# Substitutions in an antibody Fv against toxin Y4kP

The target was the bacterial toxin Y4kP: MRLIWTRRYLRELDAIGVYIAERNPRAAAKVVRAIHQTTARLLSDNPHLGRSGEIEGTRELVVPGLPYIVAYRVTEEQVDIVFVQHAAREWPDDA

The starting Fv, with its heavy chain (HC) and light chain (LC) each numbered sequentially: VH: EVQLLESGGGLVQPGGSLRLSCAASGFTISKHRMSWVRQAPGKGLEWVSAIKSKSGTTYYADSVKGRFTISRDNSKNTLYLQMNSLRAEDTAVYYCAKEGRDGNYWGQGTLVTVSS VL: DIQMTQSPSSLSASVGDRVTITCRASQSDSHLANWYQQKPGKAPKLLIYAEKFLESGVPSRFSGSGSGTDFTLTISSLQPEDFATYYCQQRDRKSPVTFGQGTKVEIK

Modelled complex:
Amino acid sequence: MRLIWTRRYLRELDAIGVYIAERNPRAAAKVVRAIHQTTARLLSDNPHLGRSGEIEGTRELVVPGLPYIVAYRVTEEQVDIVFVQHAAREWPDDA
Amino acid sequence: EVQLLESGGGLVQPGGSLRLSCAASGFTISKHRMSWVRQAPGKGLEWVSAIKSKSGTTYYADSVKGRFTISRDNSKNTLYLQMNSLRAEDTAVYYCAKEGRDGNYWGQGTLVTVSS
Amino acid sequence: DIQMTQSPSSLSASVGDRVTITCRASQSDSHLANWYQQKPGKAPKLLIYAEKFLESGVPSRFSGSGSGTDFTLTISSLQPEDFATYYCQQRDRKSPVTFGQGTKVEIK
């Protein structure tokens, strides 16, 4: 199934990378790549793998082995990757 | 170093009012979800109220809704809990708590005793 | 709203024992459990967030897991400093935050 990477997701993924890089520059690139590649692999193969999301119409994928949660939508044609946040952060009110 | 220091607790009569303060240092309170959690003597933890970082939206436990008001003063980096119409069952240690990616922190608490 | 029910309410164990505490949410949903440790006279300390991730500085003998509405805190080899009361909490993303009633871990 086709994945659409939203600007919001990409901006938030970059912000995660910046946050980690302040503490461990080498780890930042590895974590960012792991989030993106794992999300791509899992949701291409099984779009309904995640749980029902807190925001209406979304699903949530807990990235295996990392404390990050990806919010996404499944339509008939595609999977829209809406945003990503650290699991300890406050969840947004809307998508 | 992140620190949270609650103050303003004390003895108050039923029906009275009290304002708790939580002075924060080492982080900016408006960037994080902040909460009040209480613990009655010998009892478990009970969530009381929260304020969201960005929107400033407030939430209250049913037991305090309409009587308590959470607020913050960003210029003083301080969280408040205004407690009105106090009841004996509000007797507890009140903790201020911060959430976030950079850590979860609690103050030492301040005791509120509601007694005749 | 979601209610969190812990079991057991208390337990006795020896140093070195494997200890397991469970927490059940009243509804199956997207909520993830946090776990806290509290020692007498002290504020609670976060151990586990989002079901299974260790807070910074927490020893690796602590672990968390979950399946559906059931969440588990495990201490793989109990240490003297682990005698405390443990609370699970629903990680609130939209609704009010709820704690379990607590589990007291005592030395045998």

Every structure here was modeled, so take each effect on binding as a prediction rather than a measurement.

## HC R101L/LC S30N

Following HC R101L/LC S30N, predicted binding fell far below that of our reference, the starting design. HC R101, in CDR-H3, had rested against target Y19 and H86, while LC S30, in CDR-L1, only grazed the target around R51. Leucine gave up arginine's reach and charge, but with no reliable pose for the variant, we could not say which substitution mattered.

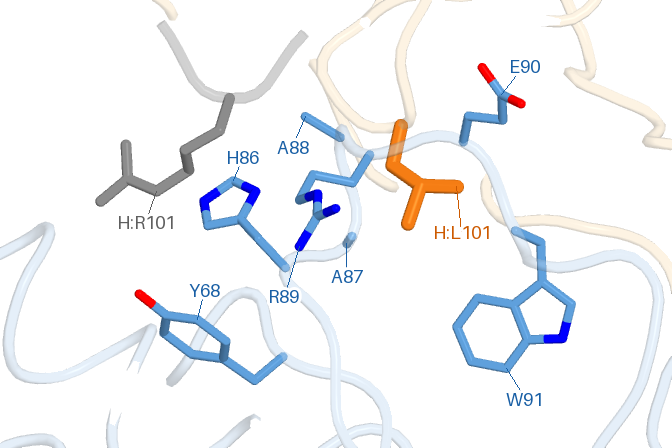
HC R101L overlaid on the reference pose near target Y68, H86 and A88, with the old side chain gray, the new one orange and target residues blue. Dashes in these pictures mark polar contacts in a single prediction; only those that persist from model to model count as bonds in the text.

## HC R101L/LC F53K

HC R101L/LC F53K made modeled binding much weaker. LC F53, in CDR-L2, had lain against target L66 and P67, a greasy patch that would probably suit lysine poorly. Again the pose was uncertain, and the shared HC R101L was an equally plausible cause.

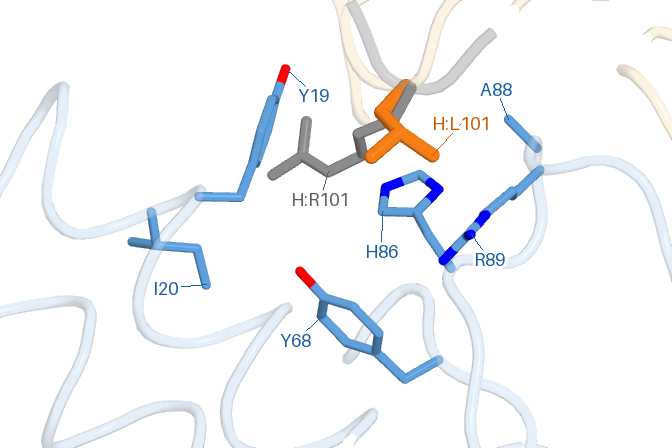
HC R101L beside target Y19, I20 and H86.

## HC S53Y/LC F53D

Next to the reference, HC S53Y/LC F53D was a far weaker predicted binder. HC S53, in CDR-H2, had hydrogen-bonded to target E90 through both backbone and side chain. Tyrosine may have been too bulky there, and aspartate replaced the LC ring with a charge. No dependable pose emerged to test either idea.

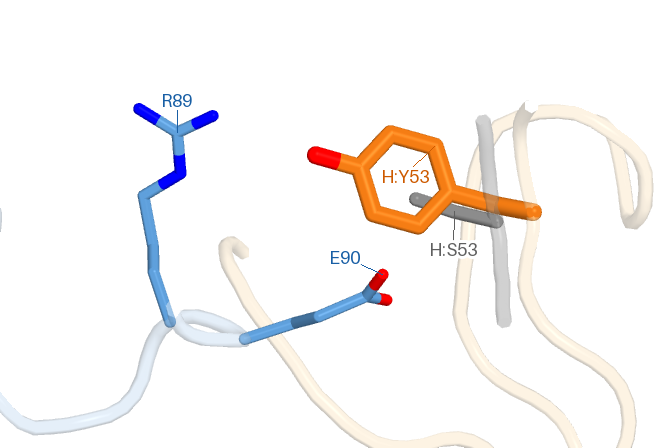
HC S53Y overlaid on the reference pose near target R89 and E90.

## HC S55N/LC Y49W/LC K94S

The target was expected to bind HC S55N/LC Y49W/LC K94S much less readily. HC S55, in CDR-H2, had only brushed target D93. But the framework residue LC Y49 had nestled against target P67, H86 and A88, and LC K94, in CDR-L3, had hydrogen-bonded to the backbone of target E54. A larger ring or a lost lysine could have hurt, though the pose was unresolved.

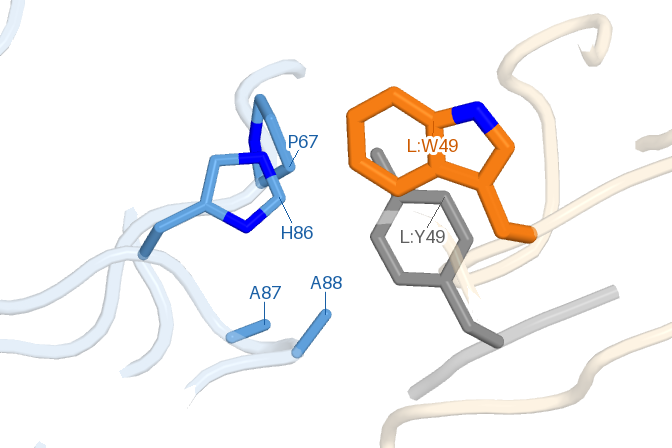
LC Y49W with target P67, H86, A87 and A88.

## LC S30F/F53W/K94D

After LC S30F/F53W/K94D, computed binding was reduced. This variant put larger side chains at LC 30 and 53 and reversed the charge beside target E54. Repulsion between the two acids seemed plausible, but we had no trustworthy pose to check.

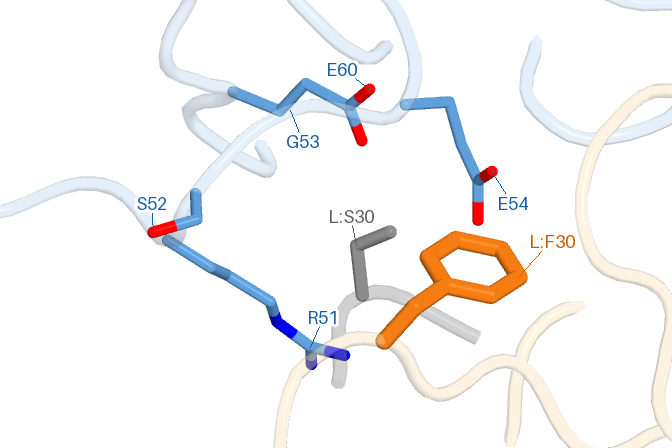
LC S30F overlaid on the reference pose near target R51, E54 and E60.

## LC Y49F/K94D

LC Y49F/K94D weakened predicted binding greatly. Phenylalanine retained the ring at LC 49 and lacked only the hydroxyl, so the charge reversal near target E54 was the tempting explanation. Neither substitution was isolated, however, and the model found no convincing pose.

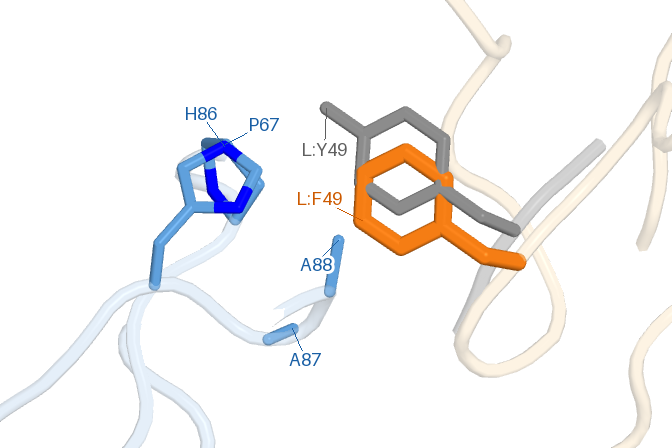
LC Y49F with target P67, H86, A87 and A88.

## HC S55N/LC S30D/LC L32F

HC S55N/LC S30D/LC L32F was modeled as a weaker binder than the reference. All three original residues sat at the fringe, with LC L32, in CDR-L1, just reaching target R51, V62 and I69. The new aspartate might have been unwelcome near target E54 and E60, but the uncertain pose left this unexplained.

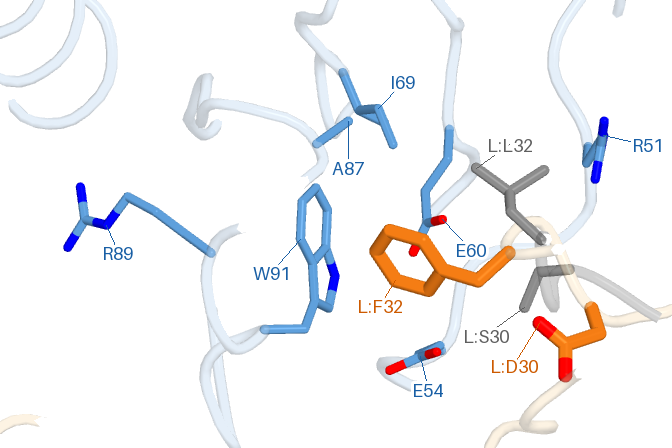
LC S30D/L32F with target R51, E54, E60 and I69.

## HC K52R/LC R93K

The target was predicted to associate more readily with HC K52R/LC R93K, which became our reference. In CDR-H2, HC R52 preserved the lysine's salt bridges to target E90 and D93 and its hydrogen bond to the target W91 backbone. It also pressed against D93, perhaps helped by arginine's broad, flat end.

In CDR-L3, LC K93 still lay against target E54 and W91 and added a backbone hydrogen bond to E54. LC H31 gained packing on that glutamate, while LC R91 lost its hydrogen bond to the target R89 backbone. Both swaps conserved charge, and either could have brought the gain.

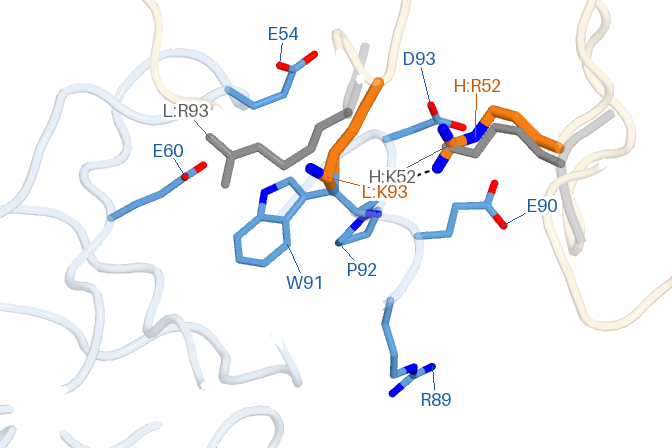
HC K52R/LC R93K with target E54, E90, W91 and D93.

## HC R101P/LC H31Y

With HC R101P/LC H31Y, expected binding dropped sharply. Proline shortened the side chain facing target Y19 and H86 and constrained the loop. Tyrosine replaced a CDR-L1 histidine that had hydrogen-bonded to target E54. Without a credible pose, we could not apportion the loss.

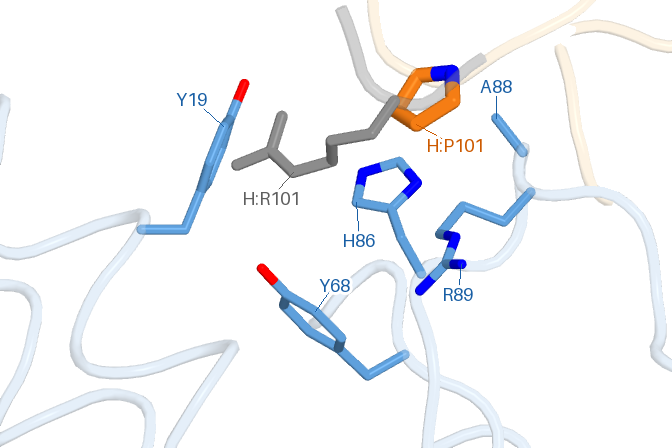
HC R101P near target Y19, Y68 and H86.

## HC E99S/LC H31Y/LC L32R

HC E99S/LC H31Y/LC L32R made predicted binding much stronger and became the new reference. LC L32 had by then been resting on target R51. Arginine instead formed a salt bridge with target E60 and packed against I69, a pairing suited to its charged tip and long hydrocarbon stem. LC Y31 gave up the histidine's contacts with target E54 and only skimmed R51.

HC 99, in CDR-H3, had no lasting target contact before or after, though removing an acid may have helped against this acidic site. Elsewhere, salt bridges appeared from HC R33 to target E90 and from LC R91 to target E54. LC D92 no longer sat close to the like-charged E54, and LC K93 lost its packing on target W91.

Better charge matching was a reasonable inference, but credit belonged to the trio. Notice also that LC H31Y had now appeared in both a loss and a gain.

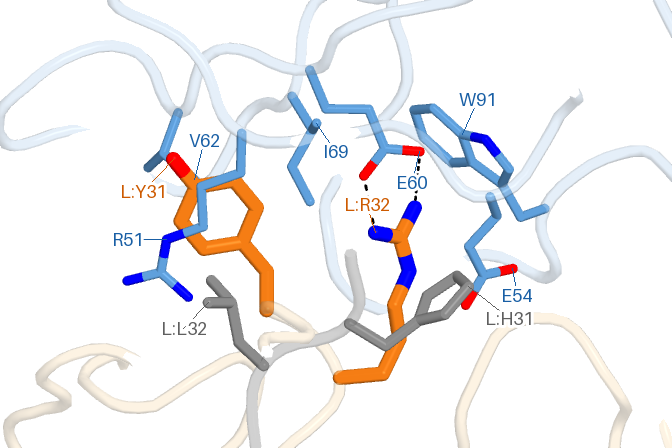
LC H31Y/L32R with target R51, E54, E60 and I69.

## HC R101P/LC D92N

Against this reference, HC R101P/LC D92N was a much poorer predicted binder. HC R101 had been hydrogen-bonding to target H86 as well as contacting Y19. Proline touched target H86 and R89 but lost both the bond and Y19. LC N92, in CDR-L3, remained peripheral. LC K93 regained a backbone hydrogen bond to target E54, while LC R91 lost its salt bridge there. The two lost polar interactions may have outweighed the gain.

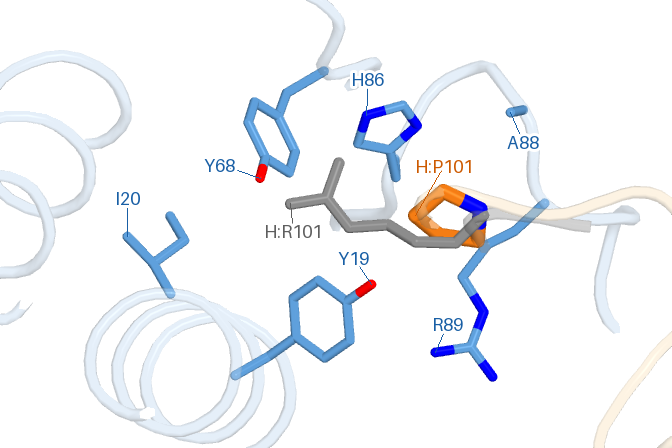
HC R101P with target Y19, H86 and R89.

## HC R52P/LC Y49T

In the model, the target bound HC R52P/LC Y49T far less readily. Proline could not supply arginine's salt bridges to target E90 and D93, and threonine lacked the ring that had covered target H86, A87 and A88. Either loss might have sufficed, and no reliable pose was found.

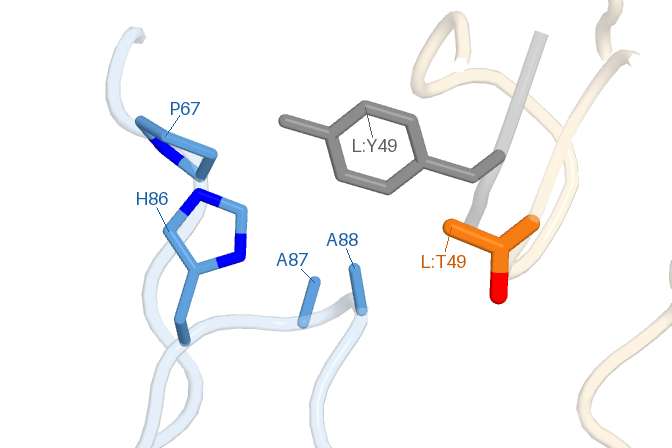
LC Y49T near target P67, H86, A87 and A88.

## HC R101P/LC E51D/LC F53I

Following HC R101P/LC E51D/LC F53I, predicted binding declined. In CDR-L2, the shorter LC D51 maintained the salt bridge to target R51. LC I53 held on to target P67 but lost the phenylalanine's contact with V62. HC P101 again lacked the target Y19 contact and H86 hydrogen bond. LC Y31 gained a backbone hydrogen bond to target R51, apparently too little to compensate.

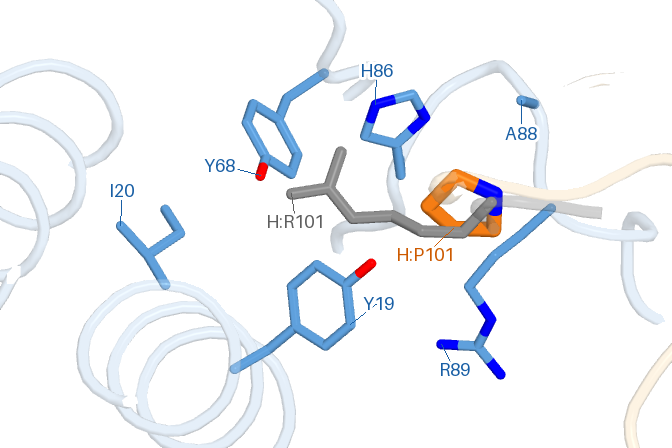
HC R101P beside target Y19, Y68 and H86.

## HC R33A/HC R101P/LC F53I

HC R33A/HC R101P/LC F53I made computed binding far weaker, and the pose shifted. In CDR-H1, alanine gave up the salt bridge to target E90 and met target W91 instead, as did HC W47 and A50. HC R52 left target E90 and the W91 backbone and paired with target E54. HC P101 touched target Y19 and H86 without a hydrogen bond, and LC I53 retained only target P67. This suggested that the arginines around E90 had helped fix the orientation.

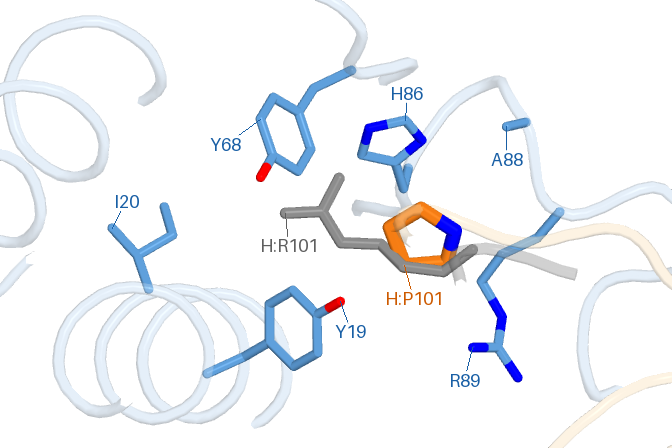
HC R101P with target Y19, I20 and H86.

## HC R33A/G56D

HC R33A/G56D was expected to be a much weaker binder than the reference. It removed the same partner for target E90 and put an acid into CDR-H2, where glycine had made no persistent contact. Poorer charge matching or lost loop flexibility could have contributed, but the pose was too uncertain to tell.

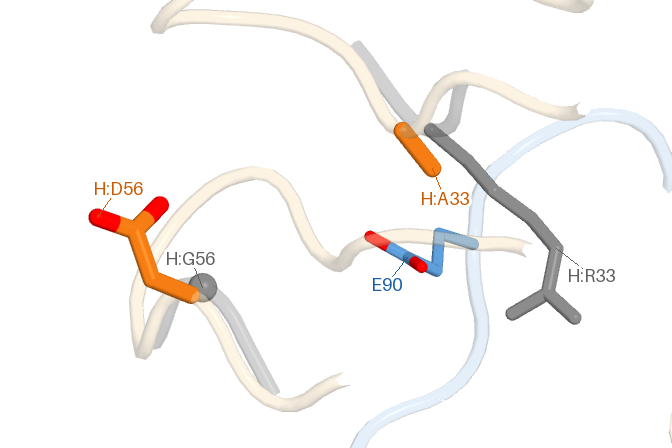
HC R33A/G56D overlaid on the reference pose near target E90.

## What the predictions favored

The best design carried HC K52R/E99S and LC H31Y/L32R/R93K. Its predicted binding was far better than at the start, with moderate confidence in the interface.

Its sequence was: VH: EVQLLESGGGLVQPGGSLRLSCAASGFTISKHRMSWVRQAPGKGLEWVSAIRSKSGTTYYADSVKGRFTISRDNSKNTLYLQMNSLRAEDTAVYYCAKSGRDGNYWGQGTLVTVSS VL: DIQMTQSPSSLSASVGDRVTITCRASQSDSYRANWYQQKPGKAPKLLIYAEKFLESGVPSRFSGSGSGTDFTLTISSLQPEDFATYYCQQRDKKSPVTFGQGTKVEIK

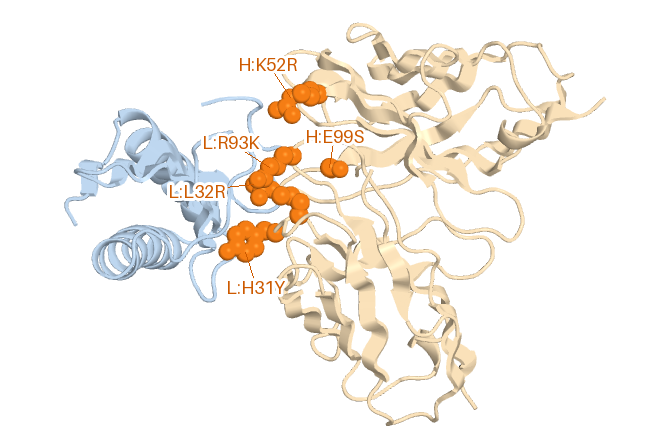
The whole final complex, target pale blue and binder pale orange, with side chains that differ from the start as orange spheres.

Above all, the predictions favored positive charge facing the target's acids. HC R33 and R52 paired with target E90, which HC S53 also hydrogen-bonded, while HC R52 and Y59 engaged target D93. LC R32 paired with target E60, and LC R91 and K93 met target E54. The target's basic R51 took an acid, LC E51.

They also favored aromatic rings at LC 49, against target H86 through A88, and at LC 53, against target V62 and P67. Small LC A50 fitted against target A87, and HC R101 offered both reach to target Y19 and a hydrogen bond to H86.

The models argued against leucine or proline at HC 101, removing the arginines around target E90, replacing LC Y49, F53 or K94, and adding acids near target E54. Because every variant combined substitutions, these remained patterns across variants, with no single substitution tested alone.